User: What is the target?

Model: It is a DUF982 domain-containing protein from Phyllobacteriaceae, possibly just one domain of it.

User: The binder is a nanobody, with residues numbered sequentially along each chain rather than by an antibody scheme.

Target: MIKNKFPMPVVIFVERLRTFTLIVTVTDASNFLFDNWPSNDSEQWTNAMKQCASADTGKSSIEDASVAFILAVETAGMRVDPTLSFYGH

Starting nanobody: QVKLQESGGGLVQPGGSLRLSCASSVPISSFFIMGWYRQAPGKQRELVAGINNAGRTKYADSVKGRFTISRDDAKNTVFLQMNSLTTEDTAVYYCNAFSDRSDDDALYWGQGTQVTVSS

The two are predicted to dock like this:
């Protein structure tokens, strides 16, 4: 049983590797945010790290963490693949 | 209530080394990420290194291979070993820590410690 699963998986295209990264759980999101932590300050990225960490320990909403995560990666200019991130697939 | 205190800064010659310490008033196991930022006069604050509670590390490109972040949970301390220093490393270095506690700020900062690399 997968703990702290996002409501919908998030698929991010990693330009450097020309491949997609699948984010299924809050832990996946936390690891991605850490590994791709920008050198300049980003309020959206900082908020996403907090929201994902809080959700991972059950202190806040997984749905809110998913929204914060998507906002952070999109604001950083990363591409979220809509085909795998929505119904109808 | 959470307090972070940096130490180990100072004046050093180019090519020298310094070890910064960040002591926490609470167990560092209570943070999911700790890190070091620096800010030189007239520049934006920038990430130098980070470490998460699983021991994964991340470094700014400008310090890779020269700086090492580490943690000692028994001492409630995060360290930054800085080797092969250049004048470009002159800055105030800040420790920070990320908390997931719902009743306070997400992010705590130390007061900073000055590192000056000069001949």
């Amino acid at each position: 049983m997968i703990k702290n699963k996002f409501p919908m998986p998030v698929v991010i295209f990693v330009e450097r590797l020309r491949t997609f990264t699948l984010i299924v759980t809050v832990t996946d999101a936390s690891n991605f945010l850490f590994d791709n932590w920008p050198s300049n300050d980003s309020e959206q990225w900082t908020n996403a790290m907090k929201q994902c960490a809080s959700a991972d320990t059950g202190k806040s909403s997984i749905e809110d963490a998913s929204v914060a995560f998507i906002l952070a990666v999109e604001t950083a200019g990363m591409r979220v693949d809509p085909t795998l991130s929505f119904y109808g697939h | 209530q959470v307090k972070l205190q940096e130490s180990g800064g100072g004046l050093v010659q180019p090519g020298g080394s310094l070890r910064l310490s960040c002591a926490s008033s609470v167990p560092i196991s209570s943070f999911f990420i700790m890190g070091w930022y620096r800010q030189a006069p007239g520049k934006q604050r920038e990430l130098v290194a980070g470490i998460n509670n699983a021991g994964r590390t991340k470094y700014a490109d400008s310090v890779k291979g020269r700086f090492t972040i580490s943690r000692d949970d028994a001492k409630n301390t995060v360290f930054l070993q800085m080797n092969s220093l250049t004048t470009e490393d002159t800055a105030v270095y800040y420790c920070n820590a990320f908390s997931d506690r719902s009743d306070d700020d997400a992010l705590y900062w130390g007061q900073g410690t000055q590192v000056t690399v000069s001949s």

Where is the site?

Model: All structures and binding effects here are computed, not measured. The site spans helical target residues, including F34, D35, M49, K50 and A53, and loop residues, including W37, S39, D41 and K59. The binder meets it with all three CDRs and part of its framework. The starting nanobody is the baseline until a mutant outperforms it.

User: Is R56I+S99Y a gain-of-affinity change?

Model: No, predicted affinity falls sharply. In CDR2, binder R56 lies against target F34 and forms a salt bridge with target D35, which isoleucine cannot do. Binder S99, in CDR3, only grazes target K50. The mutant has no reliable placement, and either mutation could be responsible.

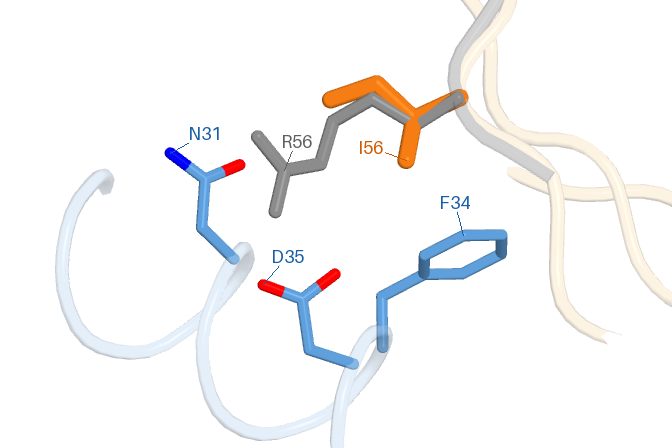
R56I overlaid on the baseline pose near target N31, F34 and D35, with the old side chain gray, the new one orange and target residues blue. Each close-up shows one of several predicted models, with close polar atoms joined by dashes; the text goes by what most predictions agree on, which may be fewer bonds.

User: Should I expect R56T+T57A to boost binding?

Model: No, expect a steep decline, with no dependable binding geometry. Threonine is short and neutral, so it cannot replace the binder's salt bridge to target D35. Binder T57 only brushes target F34, making R56T the likelier cause, though it isn't isolated.

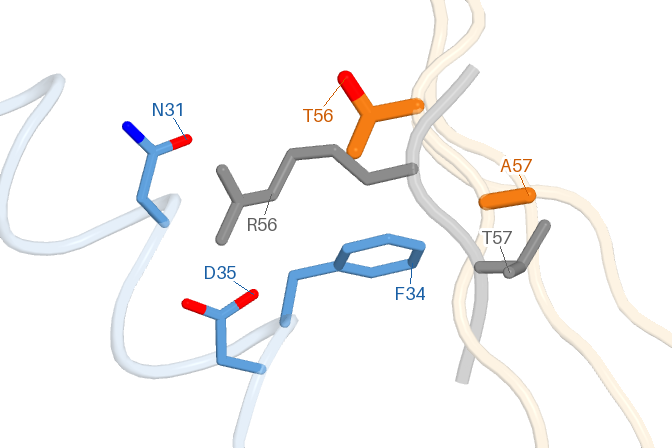
R56T+T57A near target N31, F34 and D35.

User: Should F32I+I33T be avoided?

Model: Yes, predicted binding drops. In CDR1, binder F32 covers target M49, K50 and A53, whereas isoleucine reaches only A53. Binder T33 keeps the contacts with target F34 and W37 and adds M49. Binder D100 loses its contact with target A53 and its hydrogen bond to target T57. The reduced coverage at position 32 may explain the drop.

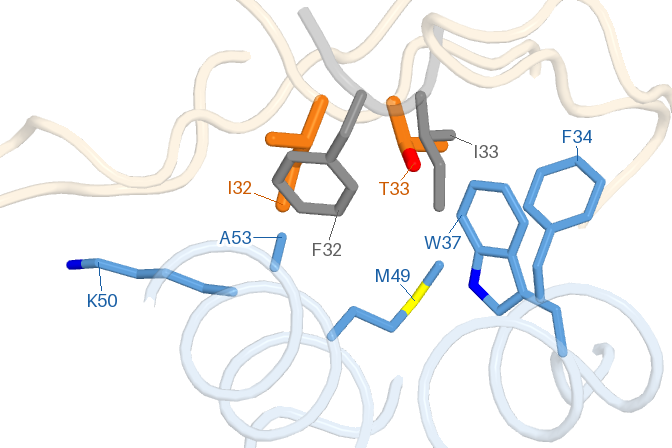
F32I+I33T with target F34, W37, M49, K50 and A53.

User: How's binding affected by I33S+I51A?

Model: Very negatively in the prediction, which finds no convincing pose. Binder I33 nestles against target F34 and W37, and small, polar serine probably suits those rings poorly. Binder I51, in CDR2, hardly meets the target, but shrinking it might disturb the nanobody's own packing.

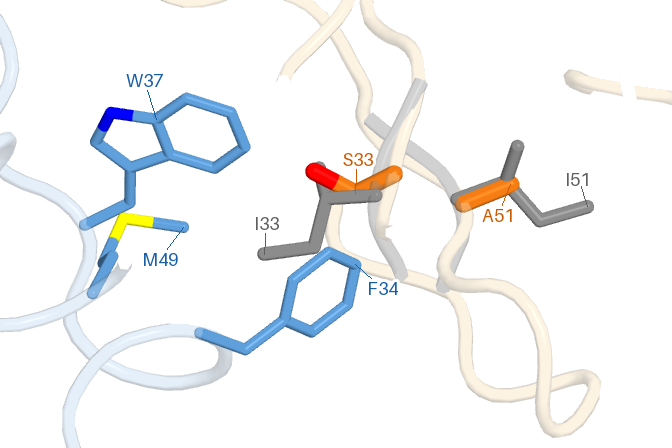
I33S+I51A near target F34, W37 and M49.

User: Does F32Y+D100K gain affinity?

Model: No, predicted affinity is about unchanged, so the baseline stays. Binder Y32 keeps target A53 and trades M49 and K50 for packing and a hydrogen bond with target D56. In CDR3, binder D100 has a salt bridge to target K59 and contacts with A53, S54 and T57, while lysine merely skims T57. Elsewhere, binder R56 leaves target F34, but binder I33, F98 and S102 gain contacts. Gains and losses may cancel.

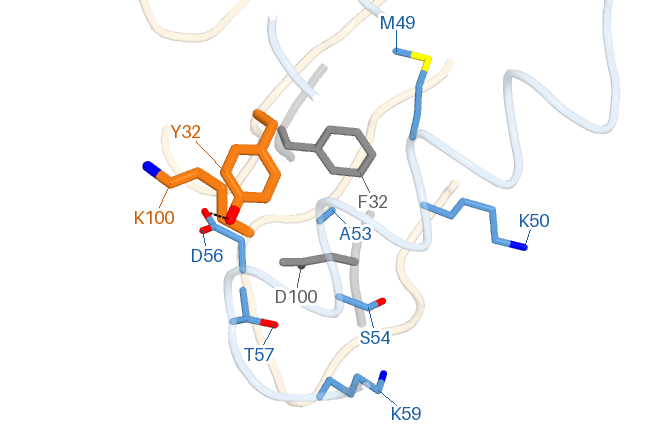
F32Y+D100K with target M49, K50, A53, S54, D56, T57 and K59.

User: Should I expect F32N to boost binding?

Model: No, expect a decline. Asparagine scarcely reaches target A53 and leaves M49 and K50, suggesting that this patch favors a broad ring over a small polar group. Binder F98 shifts from target W37 toward K50, and binder D100 loses its packing against target S54 and its hydrogen bond to target T57.

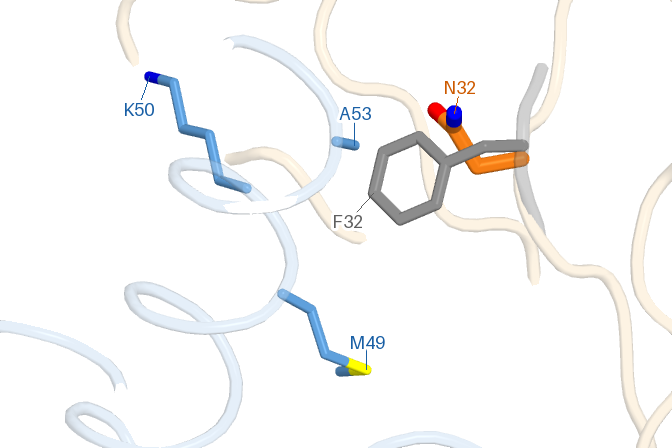
F32N beside target M49, K50 and A53.

User: Should D104E be avoided?

Model: No, it boosts predicted binding and becomes the baseline. Binder D104, in CDR3, only grazes target K50. In the mutant, binder E104 and R101 both make backbone hydrogen bonds to K50, although binder D100 loses its bond to target T57. No new salt bridge appears, so the longer side chain may help by letting the loop settle differently.

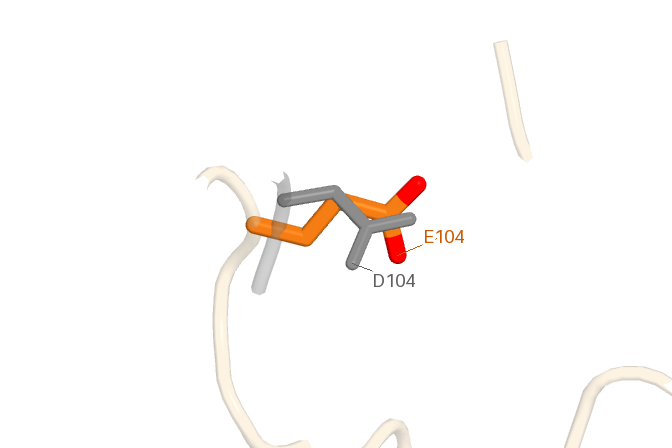
D104E, with no target residue close enough to draw.

User: How's binding affected by I51L+R56Y?

Model: Predicted binding suffers badly, and the pose becomes uncertain. Leucine is a conservative replacement for binder I51, which is marginal to the interface. Tyrosine could in principle rest against target F34, but lacks the charge that binder R56 offers target D35. That is a plausible cause, though the pair cannot establish it.

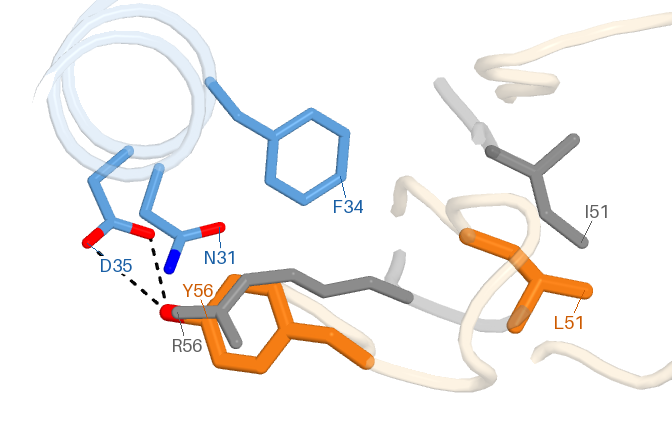
I51L+R56Y near target N31, F34 and D35.

User: Is M34V a gain-of-affinity substitution?

Model: No, it reduces predicted affinity. Neither side chain at this CDR1 position touches the target consistently. Binder I33 gains target M49, but binder R101 loses its backbone hydrogen bond to target K50. The effect looks indirect, perhaps through altered support for the loops.

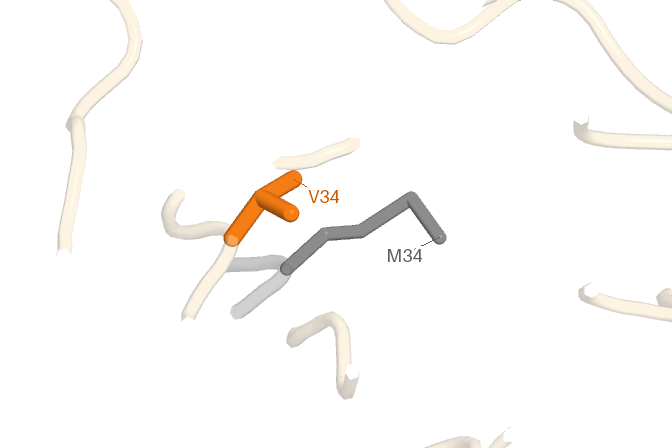
M34V, with no target residue close enough to draw.

User: Should I expect A54Y to boost binding?

Model: No, expect a large decline. Binder A54, in CDR2, has no lasting target contact, while tyrosine reaches target T27 and hydrogen bonds to target D56. Those added contacts don't explain the loss.

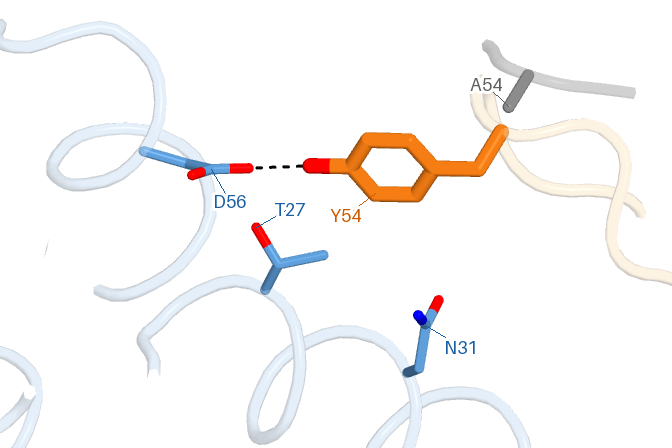
A54Y with target T27, N31 and D56.

User: Should A106H be avoided?

Model: Yes, modelled binding drops. Binder A106, in CDR3, lightly touches target T46 and K50 in this baseline. Histidine sits more firmly against K50, but backbone hydrogen bonds disappear between binder D100 and target S54, and between binder R101 and target K50. The extra bulk may displace the loop.

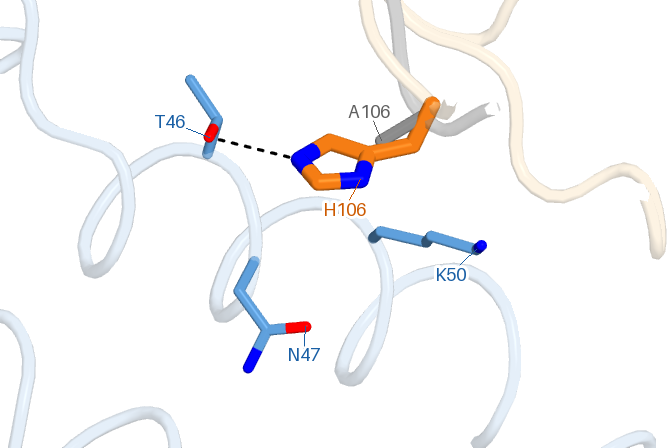
A106H beside target T46, N47 and K50.

User: How's binding affected by I51M+R56F?

Model: It is predicted to be much weaker, with no trustworthy arrangement. Methionine changes a binder position that only brushes target F34. Phenylalanine could offer that ring a nonpolar partner, but cannot pair with target D35 as binder R56 does. Their effects can't be separated.

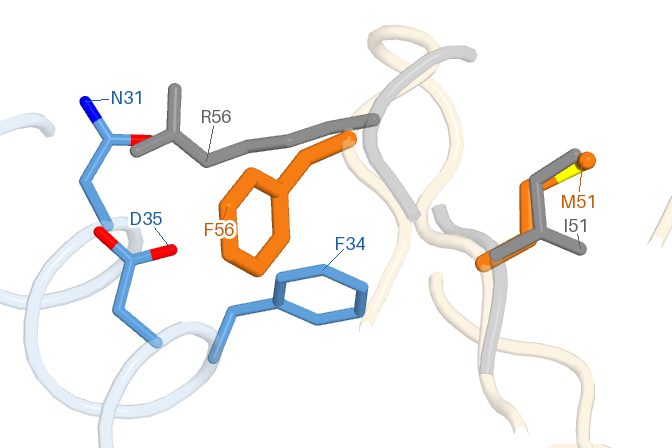
I51M+R56F overlaid on the baseline pose near target N31, F34 and D35.

User: Does S30D+D105P gain affinity?

Model: Yes, predicted affinity improves, and both mutations join D104E in the baseline. Binder position 30, in CDR1, stays clear of the target, and position 105, in CDR3, still only skims target K50. Elsewhere, binder I33 gains target M49, and framework Q44 hydrogen bonds to target N40. Proline might stiffen CDR3 helpfully, but neither mutation can be credited alone.

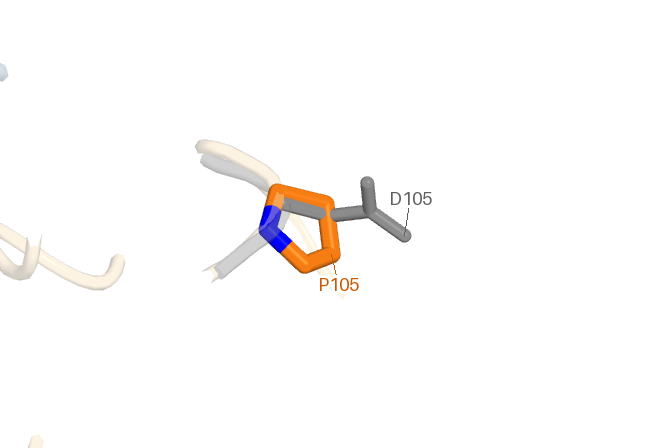
D105P, with no target residue close enough to draw.

User: Should I expect D30S+D100M to boost binding?

Model: No, expect a major decline. Binder position 30 returns to serine, still without steady contact. Binder M100 keeps target A53 but gives up S54 and the salt bridge to K59, and binder I33 loses target M49. The missing charge pair may matter, but the reversion could contribute, and F32Y+D100K loses that bridge at no net predicted cost.

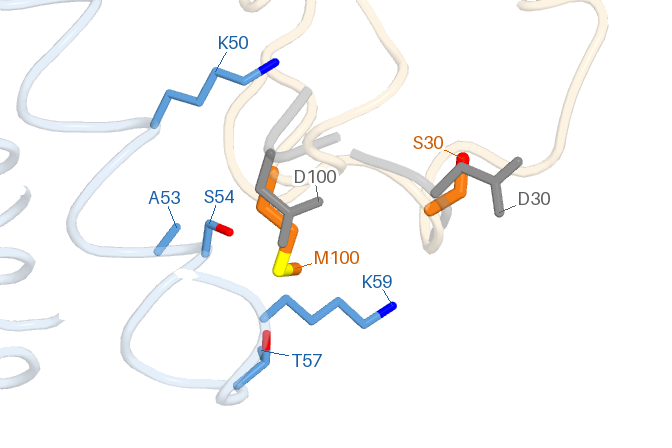
D30S+D100M, with target K50, A53, S54, T57 and K59 drawn.

User: Should R56Q be avoided?

Model: Yes, predicted binding plummets and no clear pose emerges. This mutant isolates binder R56. Glutamine is polar, but shorter and uncharged, which suggests that arginine's reach across target F34 and its charge beside target D35 help anchor the complex.

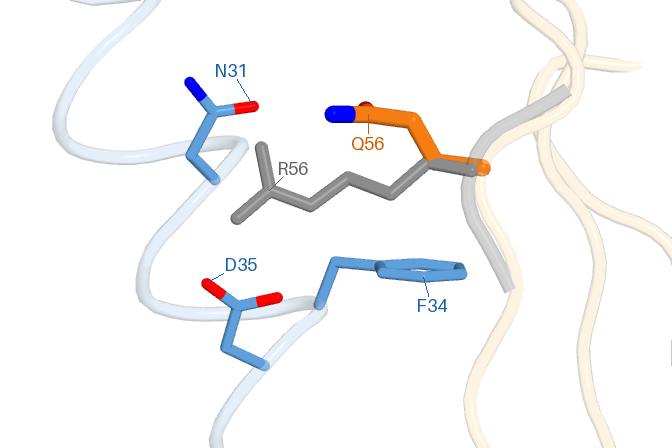
R56Q overlaid on the baseline pose near target N31, F34 and D35.

User: How's binding affected by F32I alone?

Model: The computed effect is strongly negative. Binder I32 retains target A53 but loses M49 and K50, and binder Q44 loses its hydrogen bond to target N40. Hydrophobicity alone seems insufficient, since the aromatic tyrosine is the only replacement tolerated here, and then alongside D100K.

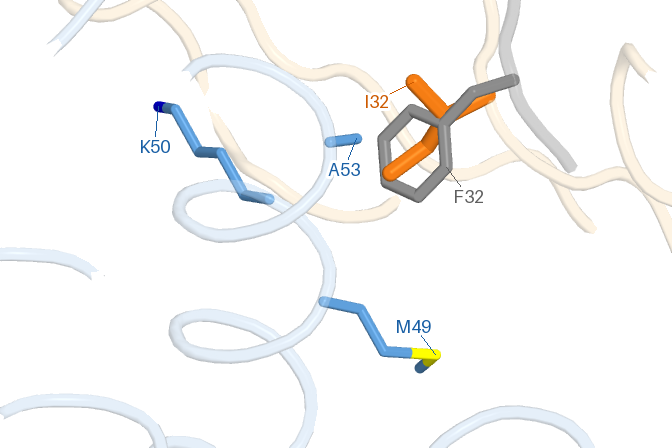
F32I beside target M49, K50 and A53.

User: Is F32D+D100E a gain-of-affinity change?

Model: No, predicted affinity is far lower, and the binder's placement is unresolved. Aspartate replaces the binder's ring over target M49, K50 and A53 with a small charged group. Glutamate keeps the charge that binder D100 presents to target K59, but lengthens its reach. Ring loss is a likely contributor, though both may matter.

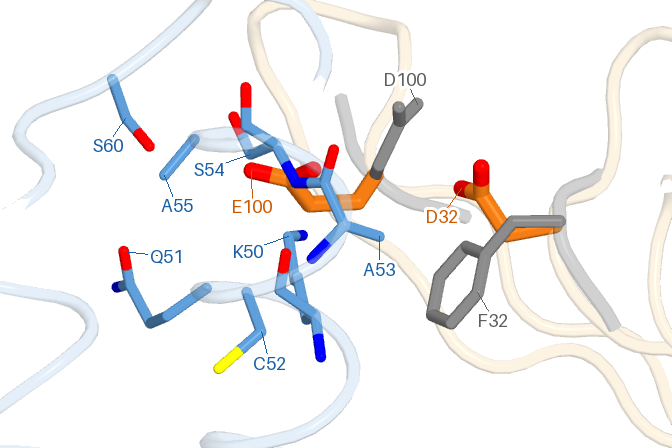
F32D+D100E overlaid on the baseline pose near target K50, A53 and S54.

User: Should I expect R56W to boost binding?

Model: No, expect a severe decline, without a credible pose. Tryptophan offers plenty of surface for target F34 but no positive charge for target D35. Size apparently cannot substitute for what binder R56 provides.

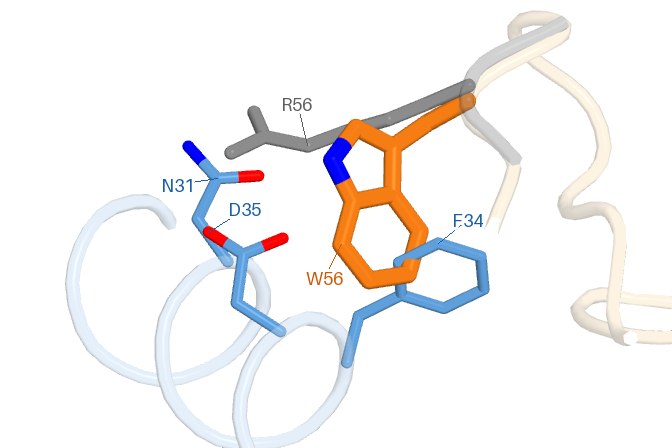
R56W overlaid on the baseline pose near target N31, F34 and D35.

User: Should S102G be avoided?

Model: Yes, predicted binding drops steeply, and no firm pose remains. Binder S102 makes no regular target contact, so contacts don't explain this. Glycine may loosen CDR3 between binder R101 and E104, which both bond to target K50.

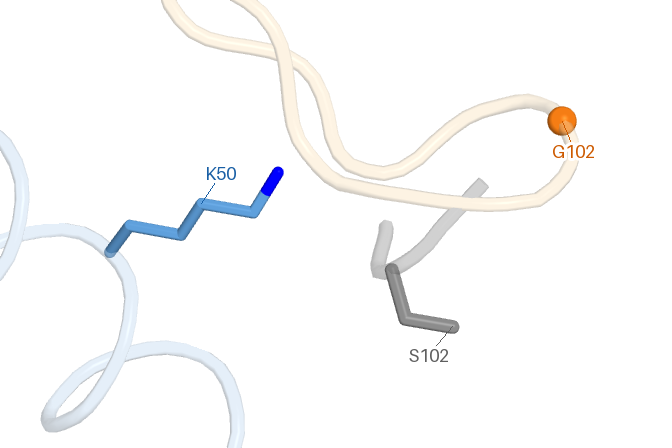
S102G overlaid on the baseline pose near target K50.

User: Which design is best overall?

Model: It is S30D+D104E+D105P, predicted to bind far better than the starting nanobody, with moderate confidence in its interface.

Its sequence is: QVKLQESGGGLVQPGGSLRLSCASSVPISDFFIMGWYRQAPGKQRELVAGINNAGRTKYADSVKGRFTISRDDAKNTVFLQMNSLTTEDTAVYYCNAFSDRSDEPALYWGQGTQVTVSS

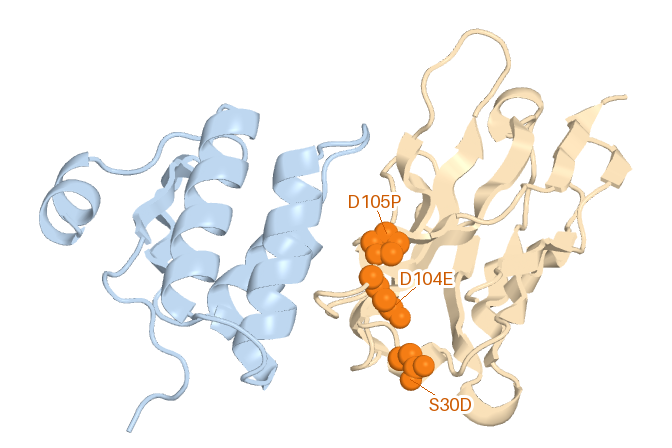
The final complex, with the target pale blue, the binder pale orange and side chains that differ from the start as orange spheres.

User: What does this target want from a binder?

Model: The predictions favor arginine at binder position 56, spanning target F34 and D35, and an aromatic ring at 32, where phenylalanine covers target M49, K50 and A53. Binder I33 and F98 supply nonpolar surface for target W37 and M49, while binder N52 and K58 flank target F34. Framework Y37, Q44, R45 and L47 hold the target's loop from W37 to D41, though they are never varied.

In CDR3, the predictions favor E104, with backbone hydrogen bonds from binder R101 and E104 to target K50, and P105 together with D30 in CDR1. Aspartate at binder position 100 suits target K59, although lysine is tolerated alongside F32Y.

They argue against replacing binder R56, putting smaller nonaromatic residues at 32, or adding bulk at 54 or 106. Lack of contact doesn't make a position safe to change, as M34V and S102G both weaken predicted binding.